# Mutating a nanobody against peptide deformylase

The target was peptide deformylase from Desulforudis audaxviator.

Target sequence: MAVFQIVQYPDPILREKAREVRKITPQIERLAVNLVDTMRRSGGVGLAAPQIGVSKRVIVVEDPEKNPIVLINPEIVRLEGDKETAEEGCLSVPGVWGQVERRMCLTVRGYNLEGKQVAYLVEGFTARAFQHEIDHLDGIVFLDRATTIYKRKE

Starting nanobody, numbered sequentially: QWQLVESGGGLVQAGGSLRLSCTASGFTVRSRPMGWYRQTAGNEREWVAFILSDGDTLYADSVKGRFTISRDNAKNTVYLQMNSLKPEDTAVYYCATGRYSYGRKGSWGQGTPVTVSS

A model of the two together, with the target as the first chain:
């Protein structure tokens, strides 16, 4: 089990559009394991592959029951529900927080590690986490969307 | 308490049709995303179709063009019309909604089995 150092803003990889996964290879399977392990060891609730130095469209998000959801080539099909502004932080921007507006309901689809098409109806904090992690795949960090940015001391 | 009850499954020959129903109680299917999943023994549940809050529909590639999801708000019911059925469509079919589609207790009905024979 490998835990990677988390890439820090403003590293250029965090600004790149990550590449589509065309085939589920052993390398992609290892990437998913590394994402889950790194997310958990770092105390995060989500992680995107660029944050561990891999420019591929793979994310992991923790569901409300703390089970990891690995999603390959994720696509937001629909954003809906109320807009809510809440605090976000990012493992790639330690000590910095922001107030970010997100939609509280979304339909997301992609592929699982078995190569099967999957889709999820997600709400609340999980919907926020998915939007945050998918942004990373498009070179977008939460600082780009925040209305207020501040530092927090321990 | 939210409940979902699936019905309409059965045995059908390849090429045939079935219509599954999912009746909700404890909440209104209007204005909520609703969906169908299916499961074969030893496998995780496979997404089949969603009907979104605004009535738009989304289908897995394996069923697109053969299956149609719809909603009848007066009956608080979601339907899955399955046409041109194939043996690989054999599964237990489950209805789901919103946050309960993540496998939380109460997010699924009991399922309705569909068997497609050659």
């Amino acid at each position: 089990m490998a835990v990677f150092q988390i890439v820090q803003y403003p590293d250029p990889i965090l600004r790149e559009k990550a590449r589509e996964v065309r085939k589920i290879t052993p390398q992609i399977e290892r990437l998913a394991v590394n994402l889950v392990d790194t997310m958990r060891r770092s105390g995060g609730v989500g992680l995107a592959a660029p944050q561990i130095g891999v420019s591929k469209r793979v994310i992991v998000v923790e569901d409300p029951e703390k089970n990891p959801i690995v999603l390959i080539n994720p696509e937001i099909v629909r954003l809906e529900g109320d807009k809510e502004t809440a605090e976000e932080g990012c493992l790639s921007v330690p000590g910095v927080w922001g107030q970010v507006e997100r939609r509280m309901c979304l339909t997301v689809r992609g592929y699982n590690l078995e190569g099967k098409q999957v889709a999820y109806l997600v709400e609340g904090f999980t919907a926020r986490a998915f939007q945050h992690e998918i942004d990373h795949l498009d070179g977008i960090v939460f600082l780009d969307r925040a209305t207020t940015i501040y530092k927090r001391k321990e | 308490q939210w409940q979902l009850v699936e019905s309409g499954g059965g045995l059908v020959q390849a090429g045939g049709s079935l219509r599954l129903s999912c009746t909700a109680s404890g909440f209104t299917v209007r204005s909520r995303p609703m969906g169908w999943y299916r499961q074969t023994a030893g496998n995780e549940r496979e997404w089949v179709a969603f009907i979104l809050s605004d009535g738009d529909t989304l289908y897995a590639d394996s069923v697109k063009g053969r299956f149609t999801i719809s909603r009848d708000n007066a009956k608080n019911t979601v339907y899955l019309q399955m046409n041109s059925l194939k043996p690989e469509d054999t599964a237990v079919y489950y209805c789901a909604t919103g946050r309960y589609s993540y496998g939380r207790k109460g997010s699924w009905g009991q399922g309705t089995p569909v068997t497609v024979s050659s």

All structures and outcomes described here were computed, and none rests on a binding measurement.

Step 1. The starting nanobody, serving as the first template, received L58F in the framework and R104P in CDR3, and its predicted affinity was lower. Binder L58 had rested against target V77 and R109, while R104 had only grazed target E65. The mutant could not be placed reliably on the target, so the loss could not be traced to a contact or to either mutation. Both were discarded.

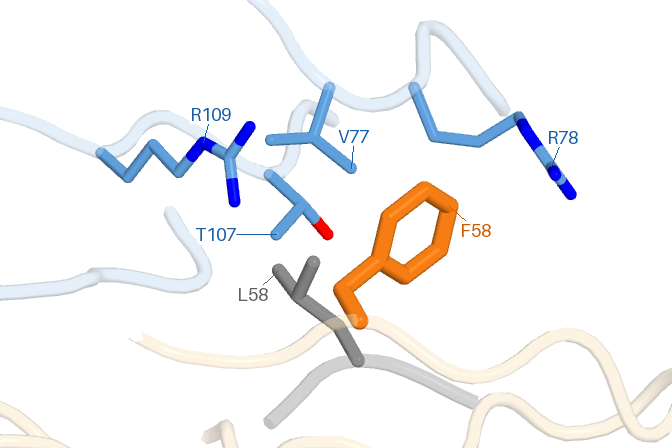
L58F with target V77, R78, T107 and R109, showing the old side chain in gray, the new one in orange and the target residues in blue. Throughout, dashed lines are the polar contacts of just the one model drawn; some don't hold up in repeat predictions, and the text doesn't count them.

Step 2. M34L in CDR1 and L52F in CDR2 together gave a better predicted binder. Binder M34 had brushed target L121, whereas L34 made no consistent contact. F52 lay against target R78 and T107, as the leucine had, and its broad ring may have covered them more fully. The design advanced despite losing the hydrogen bond from binder S53 to target E80, along with the packing of binder F50 and L58 against target Y120 and V77, respectively. This double mutant became the template.

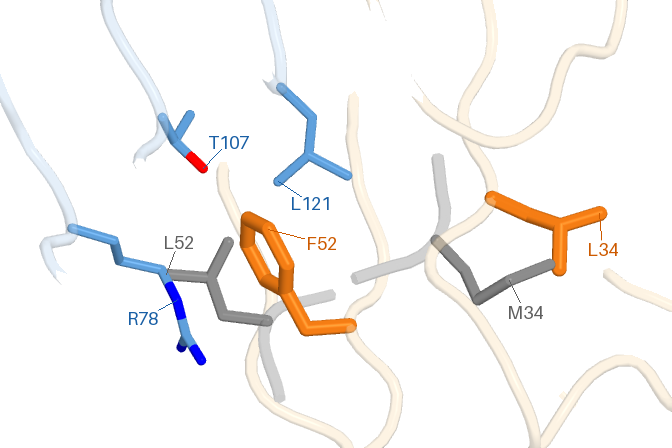
L52F and M34L with target R78, T107 and L121.

Step 3. The CDR3 mutations Y100W and R104Y left predicted affinity about the same. Binder Y100 had leaned on target Y120; the larger tryptophan reached target D63, P64, I69, V122 and T126 and hydrogen-bonded to the L121 backbone. Binder R104 had scarcely reached target N67, and Y104 found no steady partner. The salt bridge from binder R99 to target E123 disappeared. Wider contact had brought no net benefit, and the template was retained.

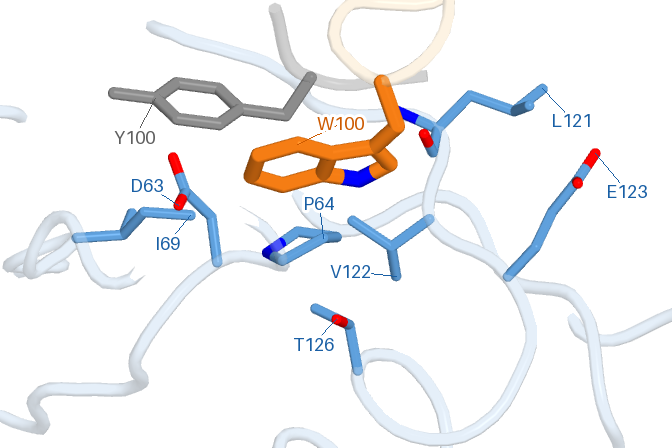
Y100W with target D63, P64, I69, L121, V122, E123 and T126.

Step 4. With P33T in CDR1, the modelled interface was neither better nor worse. The proline ring had packed against target L121, which the more polar threonine hardly met. The nanobody shifted, bringing its L58 back against target V77 and breaking the bridge from its R99 to target E123. These changes may have offset one another, and the template kept P33.

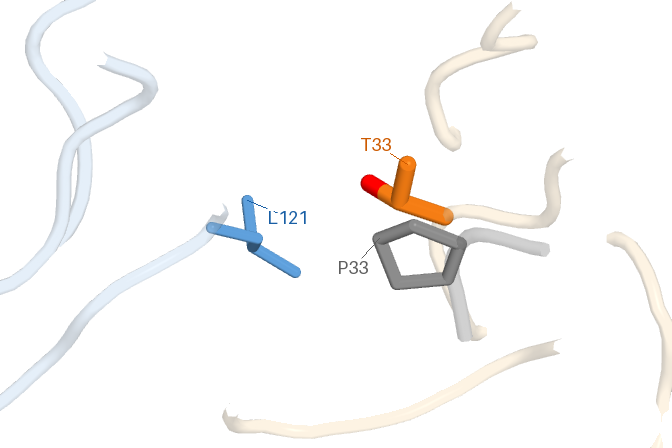
P33T beside target L121.

Step 5. Combining F52Q in CDR2 with R99K in CDR3 produced a far poorer predicted binder. In the template, F52 had covered target R78 and T107, and R99 had paired with target E123; the mutant yielded no dependable binding geometry. Since that salt bridge had already been lost without a net penalty, removal of the aromatic ring was the likelier cause, although this step did not separate the two. Neither mutation was kept.

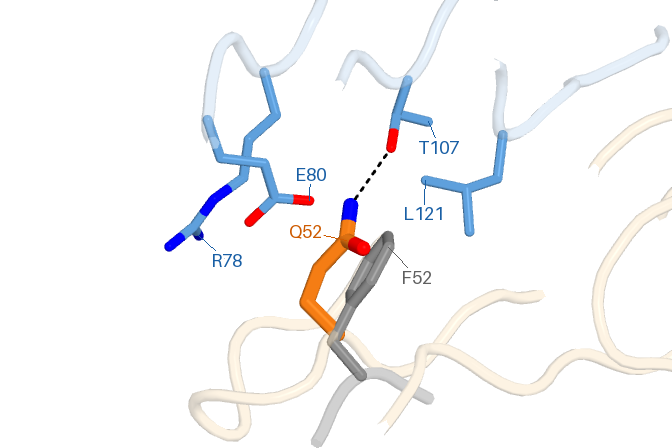
F52Q with target R78, E80, T107 and L121.

Step 6. Y100I and R104Y, both in CDR3, made no appreciable difference to predicted affinity. Binder position 100 exchanged packing against target Y120 for a backbone-to-backbone hydrogen bond with target L121, whose backbone also bonded to binder S101. Y104 again had no lasting contact, while binder P33 and R99 lost their hold on target L121 and E123, respectively. Position 100 thus seemed to tolerate quite different bulky side chains. The template stayed as it was.

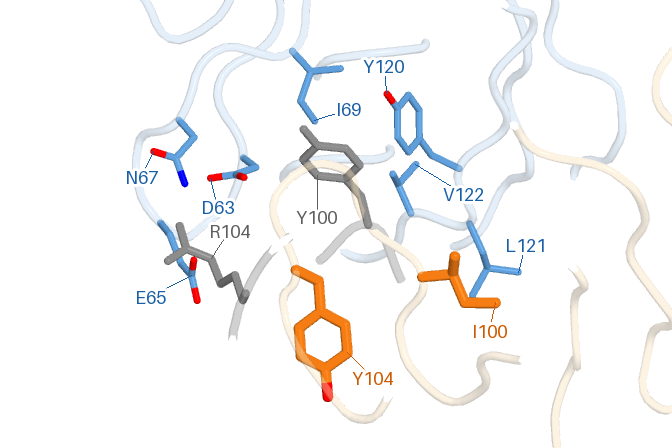
Y100I and R104Y with target D63, E65, N67, I69, Y120, L121 and V122.

Step 7. D56E in CDR2 gave an equivalent predicted binder. Glutamate, one methylene longer than aspartate, preserved the salt bridge to target R78. Elsewhere, binder Y100 gained packing against target L121 and V122, while binder F50 and F52 drew away from target T107. The contacts appeared merely to have been redistributed, and the mutation was not adopted.

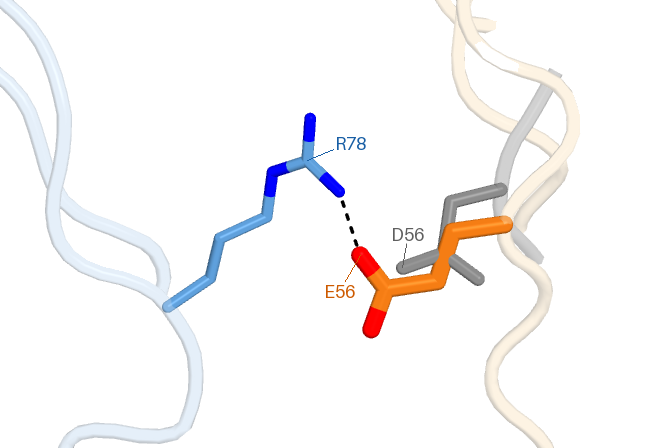
D56E beside target R78.

Step 8. When F52D was introduced alone in CDR2, the modelled interface deteriorated sharply. The ring that had lain on target R78 and T107 was gone, and no trustworthy complex emerged. An aspartate might have been expected to pair with the arginine, but the result suggested that this site needed nonpolar surface more than a complementary charge. The template kept F52.

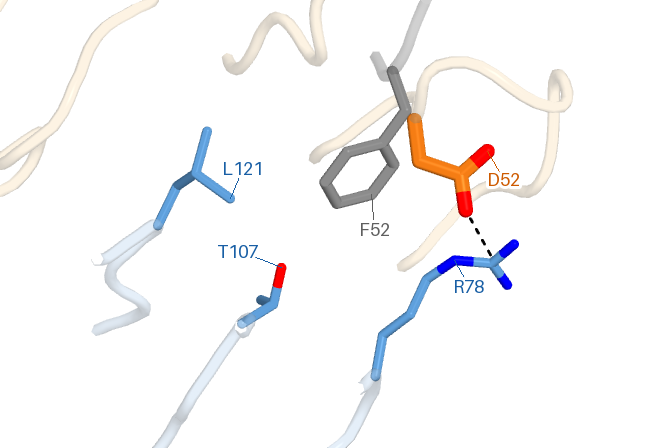
F52D with target R78, T107 and L121.

Step 9. The reversion F52L lowered predicted affinity. Leucine still touched target R78 and T107, but the nanobody moved, and among other rearrangements its W47 lost contact with target V118. Because L34 remained in place, this comparison isolated position 52 and supported phenylalanine as a source of the gain in step 2. A flat ring probably fitted along the arginine better than a smaller, branched side chain. The template was unchanged.

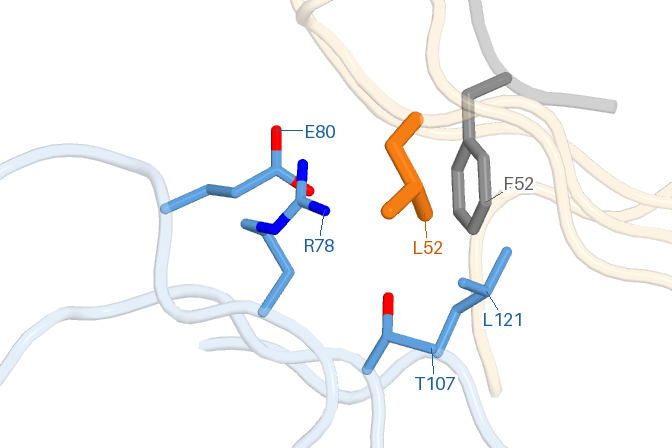
F52L with target R78, E80, T107 and L121.

Step 10. Predicted affinity held roughly steady after F50I in CDR2. Phenylalanine had sat against target T107 and A119, which the smaller isoleucine only skimmed. New packing of binder L58 on target V77, and of binder Y102 on target D63 and I69, may have compensated. The ring at position 50 therefore seemed less critical than that at 52, though F50 stayed in the template.

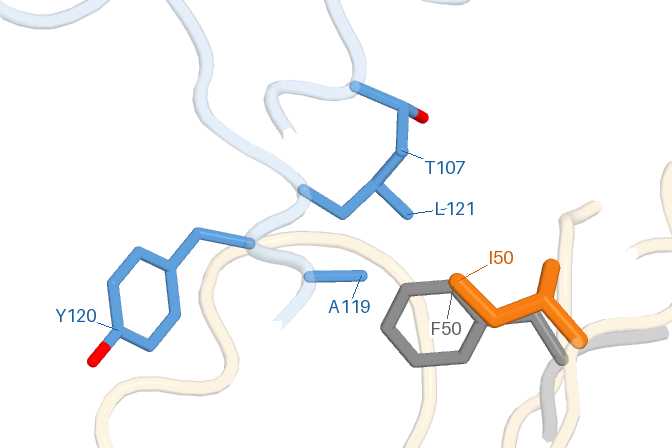
F50I with target T107, A119, Y120 and L121.

Step 11. S31N in CDR1 and S53L in CDR2 were made together, and the modelled interface improved. Neither serine had engaged the target consistently, nor did N31. L53, however, packed against target E80 and hydrogen-bonded to it through its own backbone; the leucine plausibly used the nonpolar stem of the glutamate. The nanobody also shifted, gaining contacts with target C105, Y120 and E123 while releasing target Q117. The contacts pointed to L53, but this step alone could not assign the credit. Both mutations entered the template.

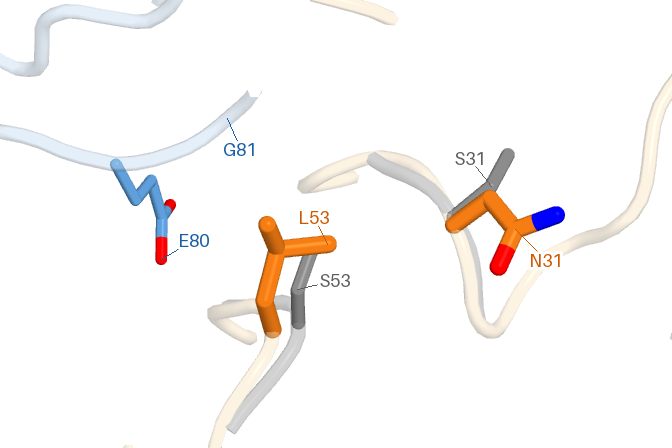
S53L and S31N with target E80 and G81, with the old binder laid onto the new pose.

Step 12. R32H in CDR1 gave slightly higher predicted affinity. Arginine had formed a salt bridge with target E123, whereas histidine hydrogen-bonded to that residue and packed against it. Binder R99 also settled against E123, and binder P33 regained target L121. A compact polar ring may have fitted here a little better than a long charged chain. H32 was carried forward.

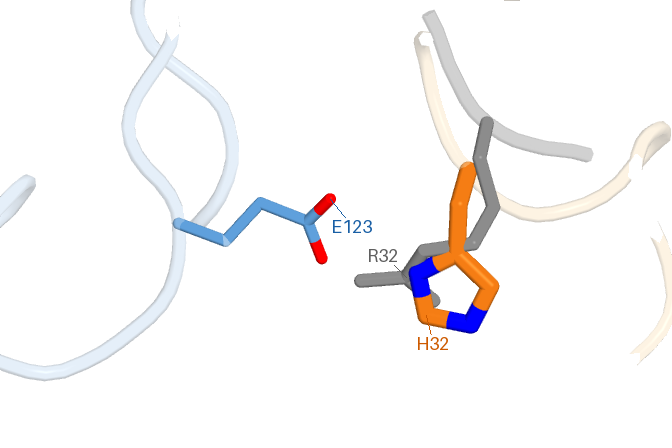
R32H beside target E123.

Step 13. D56G in CDR2 made the nanobody a better predicted binder. Aspartate had both packed against target R78 and formed a salt bridge with it, while glycine made only marginal contact. Binder F52 left target E80, and both it and binder L58 now reached target V77. Removing the side chain, or freeing the backbone, may have let the loop settle onto this hydrophobic residue, with binder D54 still available to pair with R78. G56 joined the template.

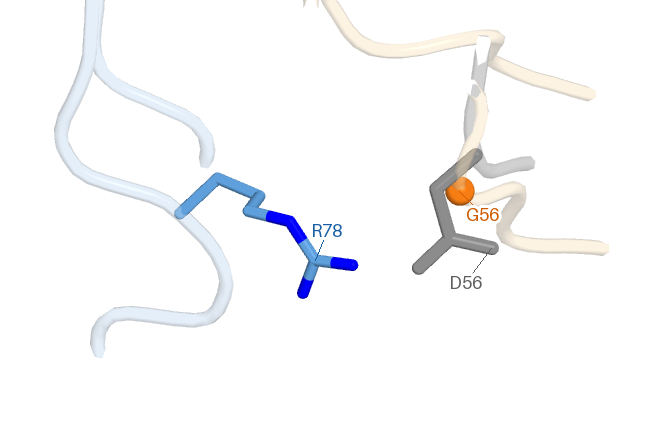
D56G beside target R78.

Step 14. After the CDR2 reversion L53S, predicted affinity was far lower. Serine kept the backbone hydrogen bond to target E80 and added one from its side chain, but the packing supplied by leucine was lost. Hydrogen bonds from binder H32 and G98 to target E123 also disappeared. Leucine therefore seemed to help position the wider interface, a role that an extra polar contact could not fill. The template kept L53.

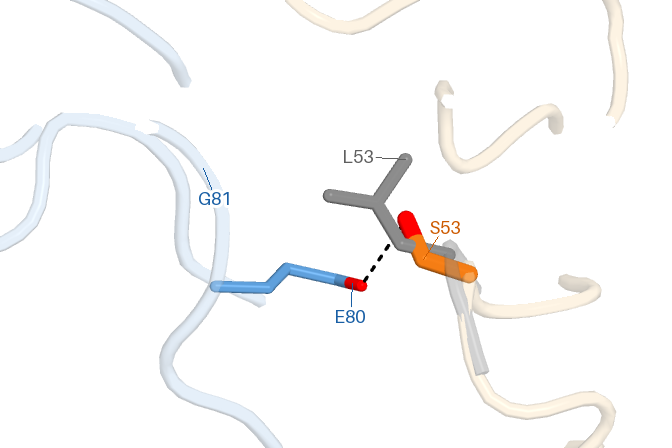
L53S with target E80 and G81.

The best design was the template produced in step 13, carrying S31N, R32H, M34L, L52F, S53L and D56G. It was a far better predicted binder than the starting nanobody, and its interface was modelled with confidence.

Final sequence: QWQLVESGGGLVQAGGSLRLSCTASGFTVRNHPLGWYRQTAGNEREWVAFIFLDGGTLYADSVKGRFTISRDNAKNTVYLQMNSLKPEDTAVYYCATGRYSYGRKGSWGQGTPVTVSS

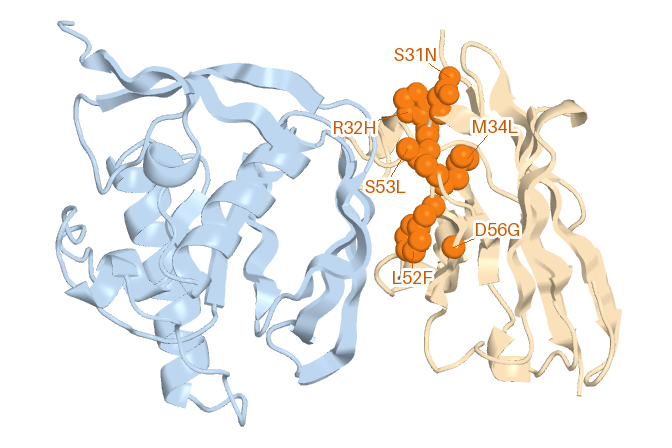
The whole final complex, with the target in pale blue, the binder in pale orange and the side chains that differ from the start as orange spheres.

Overall, the predictions favored a binder that covered the target's exposed strands with nonpolar side chains. The clearest preferences lay in CDR2: an aromatic ring at 52 against target V77, R78 and T107, a leucine at 53 against target E80, and a glycine at 56. Binder P33, W47, F50 and L58 extended the packing over target V77, C105, T107 and V118 through L121, while binder D54 and E46 formed salt bridges with target R78 and K116, respectively. Histidine was mildly preferred at binder position 32, facing target E123, and CDR3 residues G98, S101 and Y102 hydrogen-bonded to the target backbone at E123, L121 and A119. Binder N31 and L34 were never tested alone, so their value remained unknown.

The predictions argued against a smaller or polar residue at binder position 52, serine at 53, and the combination of L58F with R104P. The substitutions tried at 33, 50 and 100 offered no advantage, and salt bridges from 32, 56 and 99 appeared dispensable. On this surface, the models favored close packing by CDR2 over additional charge pairing.